A tyrosine on a loop, in the company of several phenylalanines, distinguished this site on the FKBP-type PPIase domain of Clostridium botulinum trigger factor. The binder was an antibody Fv. All structures and binding outcomes here were computed predictions, and none was measured.

Target: GNIAIIDFKGFVDGEAFEGGEGTDYPLEIGSGTFIDNFEEQLVGLAIGDKKEVNVTFPENYGKEELNAKPAMFEVTVKGIKVKELP

Starting binder: VH: EVQLVESGGGLVQPGGSLRLSCAASGFNFELFYMNWVRQAPGKGLEWVGEIELDVNDYTTHYAESVKGRFTISRDDSKNSLYLQMNSLKTEDTAVYYCARLLKNGVLLGNEPYLQDPWGQGTTVTVSS VL: DIVMTQTPLSLSVTPGQPASISCKSSQSLVDSSRLNLLNWVLQKPGQSPQRLIYEAKDRDSGVPDRFSGSGSGTDFTLKISRVEAEDVGVYYCMQSLEPSTFGQGTKLEIK

Here is the predicted structure of the unmutated complex.
């Protein structure tokens, strides 16, 4: 449910990679938009919180340089919007 | 699999109205901006407009050629996108497509989100 | 609005020969994560458009490796190393940095 507004920067083998960075990105927790359990690791964070999120790209992600690679994302929570349920 | 199916096209006179629908399946519709794109006979693709998410208060944007006459809306509970077309002109004659128009493939989740299919389109003919 | 300019607008190619299409944008298509948000879309005769290339260089699933995209910033190129009969259609570049805009299209025909 909730929408987290985040900044993130991802690293594979200690190096920042193309497309692994975003600012003020709206992400609904549980959406499946991000890989692995990325979104689950944001549960319980408050505005201003920072976290090192560790995930692994799927084997069949579709980008050879990222397939099956472990990645670390530096995430900052910039905002939270509670999604009202119908 | 990701599918987008347009409907509601037809023949209408200048000054008339039509409402197009797009049924989406195979992805979490509520998490993606949605777009309408059209193609006049023998012409190239023309972006018509987009609608953002609930978190953005469903903000819409339109090409200048349709602003004030067309309205995009969505119903996330029905996985449906709509285009209300009013004050239609002969130059609005086109095949209308709905599309996600994904921005990038990284961090969009599993493989289905890397694919960005278009619907088959629905034909609108504005003629006397 | 970001203006997308394609050249040429029409190509006639002998089967087995290479083809190259240029796309130039009125402003940089590089986003904050250093991605070039440029797509190539093919519309085959009688069909809906389909994306071939995203992020300037990455092929969509099922797209043959004879298609390659390159370029950055404002200048982009789609190359087909050996044109085949099924490659006929109209190729569009499309930017996705802002609300999407399309190039004029390049019609590819077999000579």

Numbering ran sequentially along each chain, not by an antibody scheme. Each step was compared with the best design so far, the parent sequence. The starting binder had no reliable placement on the target.

## Step 1: G109R

With heavy-chain G109R made, predicted recognition of the target continued about unaltered. The new CDR-H3 arginine only grazed target Thr33, Phe34, Ile35 and Tyr61, perhaps too lightly to matter. The change was not kept.

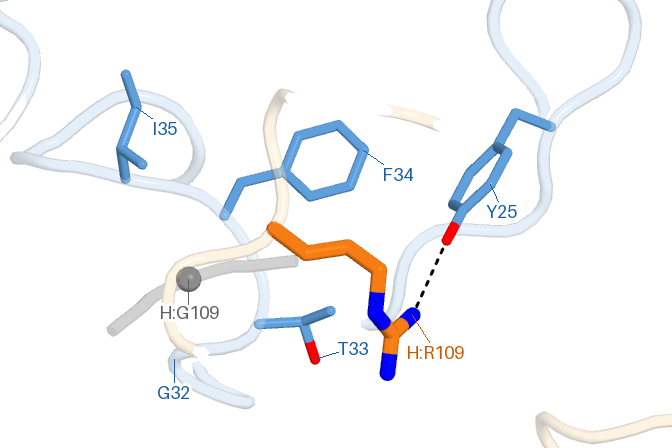
Heavy-chain G109R (old residue gray, new orange) with target Tyr25 and Gly32 to Ile35 (blue). Throughout, dashed lines are the polar contacts of just the one model drawn; the discussion ignores those that don't recur across predictions.

## Step 2: L35F/D58G

Light-chain L35F/D58G rendered the binder less potent in predicted binding. It put a ring into CDR-L1 and removed a charge from CDR-L2. Neither design was placed reliably, so contacts offered no explanation, and both changes were dropped.

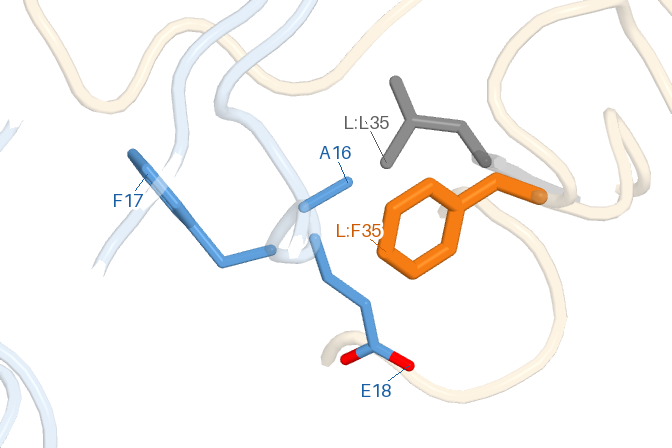
Light-chain L35F with target Ala16, Phe17 and Glu18, the old binder overlaid on the new pose.

## Step 3: S33H

Put simply, light-chain S33H was predicted to make the binder stick less tightly. A bulkier histidine in CDR-L1 left the binding mode unresolved and the cause unknown. Serine stayed.

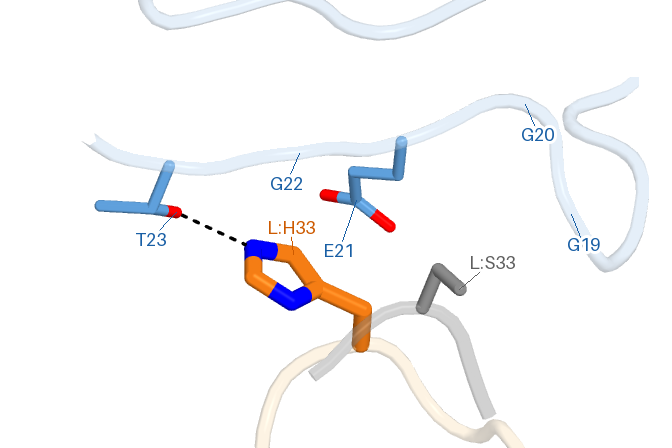
Light-chain S33H with target Gly19 to Thr23.

## Step 4: L31I/L35F

After heavy-chain L31I and light-chain L35F, computed affinity was lower. Reshaping the CDR-H1 side chain and enlarging the CDR-L1 one produced no trustworthy complex to interpret. The starting binder remained the parent sequence.

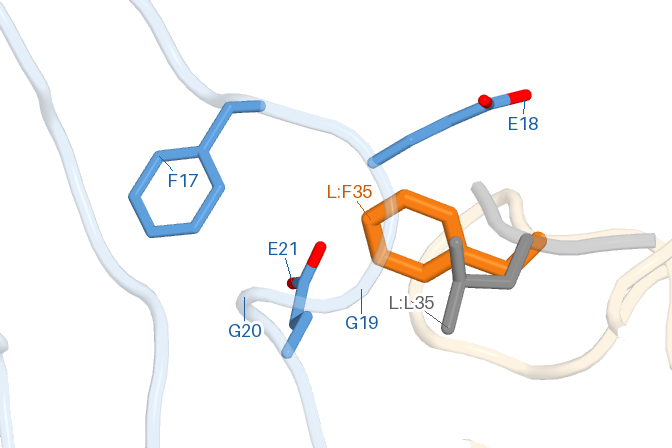
Light-chain L35F with target Phe17 to Glu21, the old binder overlaid on the new pose.

## Step 5: V55L/L108F

The call for heavy-chain V55L/L108F was that predicted binding went up. A defined complex emerged, with Leu55 of CDR-H2 against target Ile5 and Pro26, and Phe108 of CDR-H3 against target Phe34. Longer aliphatic reach and ring-to-ring packing plausibly suited these nonpolar surfaces, though neither change was tested alone. Both entered the parent sequence.

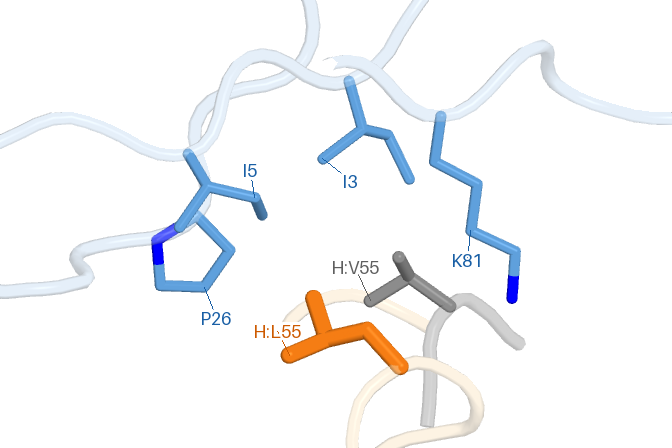
Heavy-chain V55L with target Ile3, Ile5, Pro26 and Lys81.

## Step 6: R34I/Y54Q

The binder was altered by light-chain R34I/Y54Q, and its modelled grip loosened greatly. Arg34 of CDR-L1 had hydrogen-bonded to the backbone of target Ala16 and Phe17, while framework Tyr54 had brushed target Lys63. The variant lost its defined placement, possibly because an isoleucine side chain cannot donate hydrogen bonds. The pair was discarded.

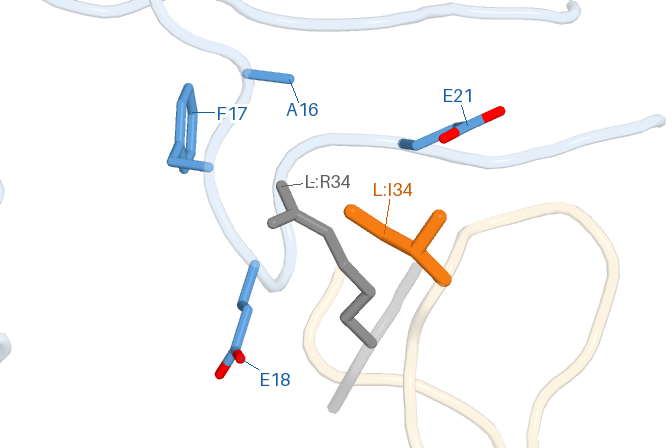
Light-chain R34I with target Ala16, Phe17, Glu18 and Glu21.

## Step 7: L35Y/D58A

Once light-chain L35Y/D58A was made, predicted recognition deteriorated sharply. The binder's Leu35 had rested on target Glu18 and Gly19, and its Asp58 had formed a salt bridge with target Lys63. Crowding by tyrosine, the missing charge or both may have unsettled the complex, which became uncertain. Neither change was retained.

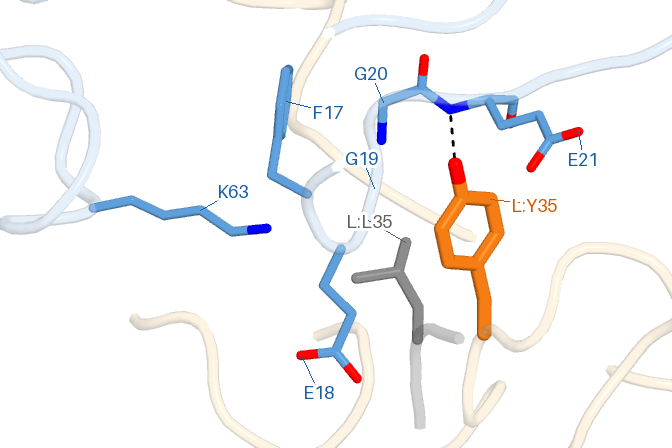
Light-chain L35Y with target Phe17 to Glu21 and Lys63.

## Step 8: N110L

Heavy-chain N110L left the binder less potent in computed binding. This CDR-H3 asparagine had hydrogen-bonded to the backbone of target Gly32. Leucine has no polar side-chain group, which may explain why no dependable pose remained. Asparagine stayed.

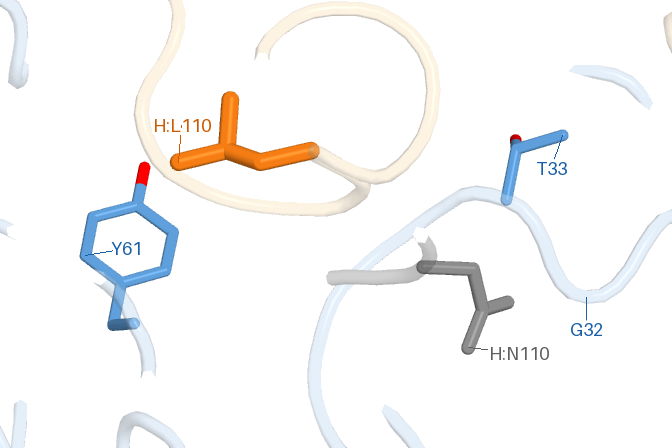
Heavy-chain N110L, overlaid on the earlier pose, with target Gly32, Thr33 and Tyr61.

## Step 9: G109D/L114G

In short, heavy-chain G109D/L114G was expected to make the binder stick less tightly. In CDR-H3, Asp109 kept glycine's backbone hydrogen bond to target Thr33 and added contact with target Ile35, while Gly114 gave up leucine's faint touch on target Tyr61.

Elsewhere, heavy-chain Asn28 and Gly105 lost hydrogen bonds to target Glu28 and Tyr61 respectively, and heavy-chain Tyr113 came off target Thr33. This suggested a wider shift, attributable to either change. Both were dropped.

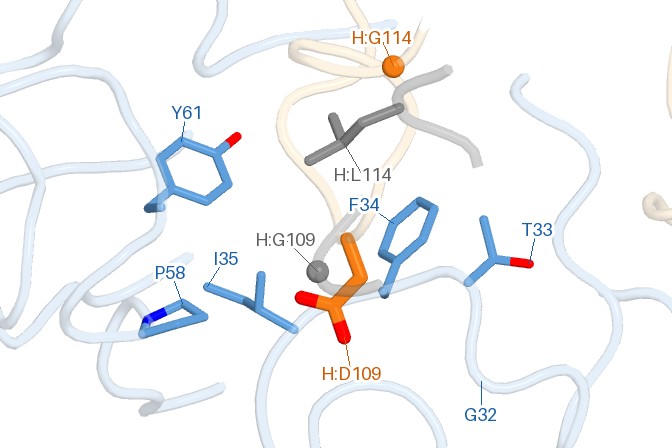
Heavy-chain G109D/L114G with target Gly32 to Ile35, Pro58 and Tyr61.

## Step 10: L107Y

After heavy-chain L107Y, predicted affinity was lower. Leu107 of CDR-H3 had nestled among target Phe8, Phe34, Phe38 and Phe73, its backbone hydrogen-bonded to that of target Ile35. Tyrosine was probably too large or too polar for this pocket, and the variant could not be placed reliably. Leucine was kept.

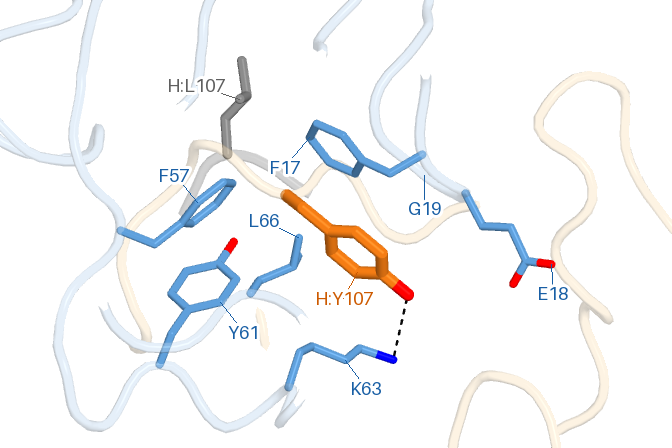
Heavy-chain L107Y with target Phe17, Glu18, Gly19, Phe57, Tyr61, Lys63 and Leu66.

## Step 11: F108V/S33T

For heavy-chain F108V with light-chain S33T, the call was that modelled binding fell steeply. The phenylalanine had leaned on target Phe34. The serine had fitted against target Gly19 and Glu21, sharing a backbone hydrogen bond with the former. Valine may have been too short or threonine too bulky, but the uncertain complex could not distinguish these causes. The parent sequence stood.

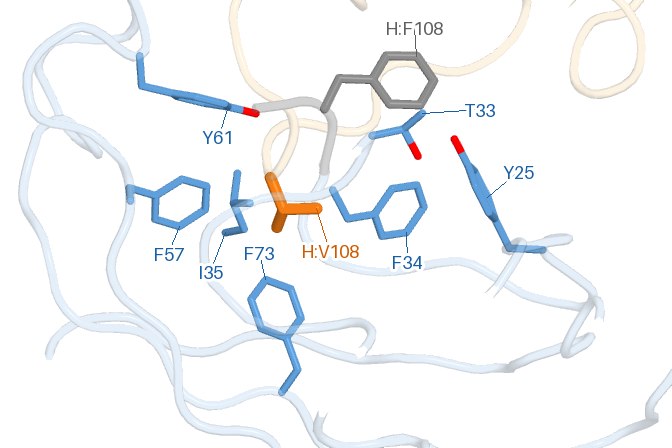
Heavy-chain F108V, overlaid on the earlier pose, with target Tyr25, Thr33 to Ile35, Phe57, Tyr61 and Phe73.

## Step 12: D58Y

The binder was altered by light-chain D58Y, and its predicted grip tightened. Tyrosine gave up the salt bridge to target Lys63 but still lay against that residue, and added packing and a hydrogen bond with target Glu65. Its longer reach apparently outweighed the lost charge pair.

Heavy-chain Val106 and Leu114 also settled onto target Phe8 and Tyr61 respectively. Hydrogen bonds from heavy-chain Gly105 to target Tyr61 and from light-chain Arg34 to target Ala16 disappeared. The change was carried forward.

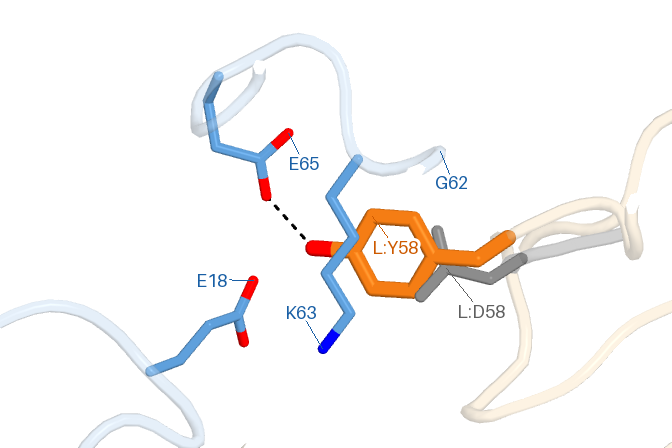
Light-chain D58Y with target Glu18, Gly62, Lys63 and Glu65.

## Step 13: L101F/N110H

With heavy-chain L101F/N110H made, computed recognition improved. In CDR-H3, His110 traded asparagine's hydrogen bond to target Gly32 for packing against target Thr33. Position 101 made no lasting target contact before or after, so any effect there was presumably indirect.

Heavy-chain Leu53 and Val106 gained contact with target Pro26 and Phe17 respectively, and heavy-chain Asn104 hydrogen-bonded to the backbone of target Gly19. Both changes were kept.

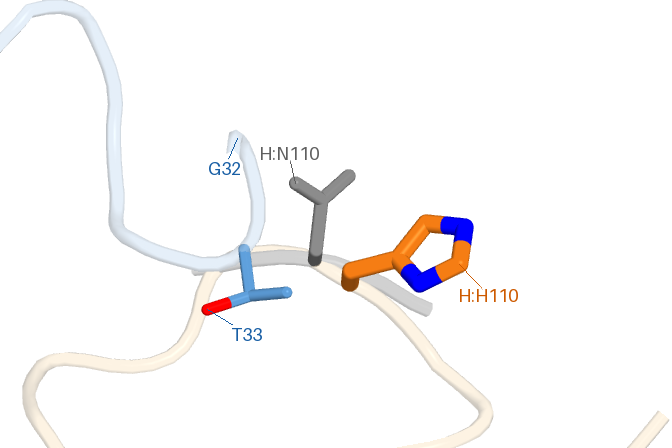
Heavy-chain N110H with target Gly32 and Thr33.

## Step 14: V106I/L114K

Heavy-chain V106I/L114K rendered the binder more potent in predicted binding. Ile106 of CDR-H3 kept valine's contacts with target Phe8, Phe17, Gly19 and Phe57 and its backbone hydrogen bond to target Tyr61, and now also packed against that tyrosine. Lys114 hydrogen-bonded to the same tyrosine's backbone, whereas leucine had by then lacked a steady contact.

Heavy-chain His110 gained a backbone hydrogen bond with target Thr33, while heavy-chain Leu53 left target Pro26. Fuller packing and the new donor may both have helped, and the pair was adopted.

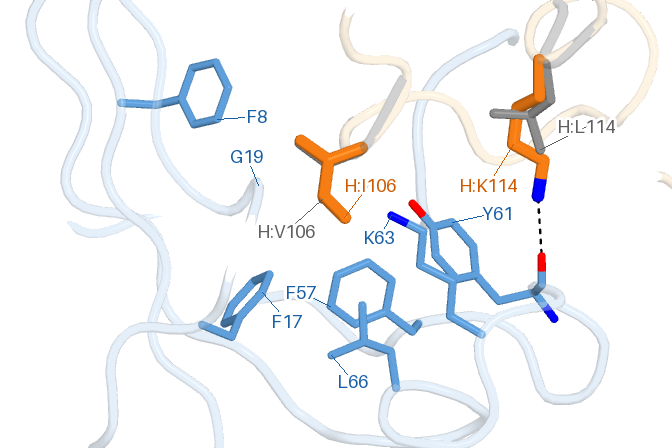
Heavy-chain V106I/L114K with target Phe8, Phe17, Gly19, Phe57, Tyr61, Lys63 and Leu66.

## Step 15: K114V/R34I

Put simply, heavy-chain K114V with light-chain R34I was predicted to make the binder stick far less tightly. Valine lost the bond to target Tyr61. Arginine had hydrogen-bonded to the backbone of target Ala16 and Phe17 and lain along target Phe17 and Glu18, but isoleucine only skimmed that glutamate.

Heavy-chain Asn104 lost its bond to target Gly19, heavy-chain Ile106 left target Phe17 and Phe57, and heavy-chain Glu30 approached the like-charged target Glu28. Removing long hydrogen-bond donors seemed to disturb the wider interface. Neither change was kept.

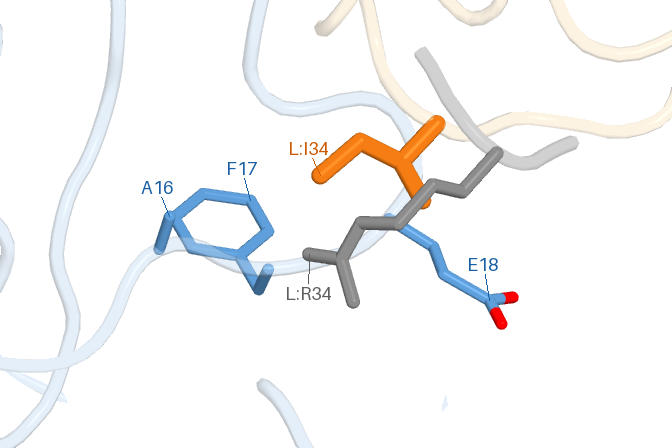
Light-chain R34I with target Ala16, Phe17 and Glu18.

## The resulting design

The best design came from step 14, with a confidently modelled interface and far better predicted binding than the start. It carried heavy-chain V55L/L101F/V106I/L108F/N110H/L114K and light-chain D58Y.

Final binder: VH: EVQLVESGGGLVQPGGSLRLSCAASGFNFELFYMNWVRQAPGKGLEWVGEIELDLNDYTTHYAESVKGRFTISRDDSKNSLYLQMNSLKTEDTAVYYCARFLKNGILFGHEPYKQDPWGQGTTVTVSS VL: DIVMTQTPLSLSVTPGQPASISCKSSQSLVDSSRLNLLNWVLQKPGQSPQRLIYEAKYRDSGVPDRFSGSGSGTDFTLKISRVEAEDVGVYYCMQSLEPSTFGQGTKLEIK

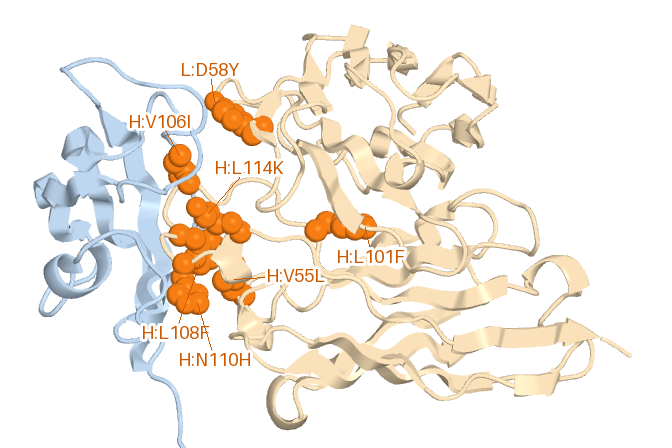
The final complex, with the target pale blue, the binder pale orange and side chains differing from the start as orange spheres.

The predictions favored a hydrophobic CDR-H3 tip among the target's aromatic rings: heavy-chain Ile106, Leu107 and Phe108. Backbone hydrogen bonds from heavy-chain Gly109 and His110 held target Thr33, and heavy-chain Leu55 covered target Pro26. Around this core, the favored designs had long donors reaching the target backbone, light-chain Arg34 and heavy-chain Lys114, and a polar aromatic, light-chain Tyr58, spanning target Lys63 and Glu65.

The predictions disfavored tyrosine at heavy-chain 107, leucine at heavy-chain 110 and histidine in place of the small light-chain Ser33. On the weaker evidence of paired changes, they also argued against shrinking heavy-chain Phe108, putting a ring at light-chain 35, or replacing the long donors with short nonpolar side chains.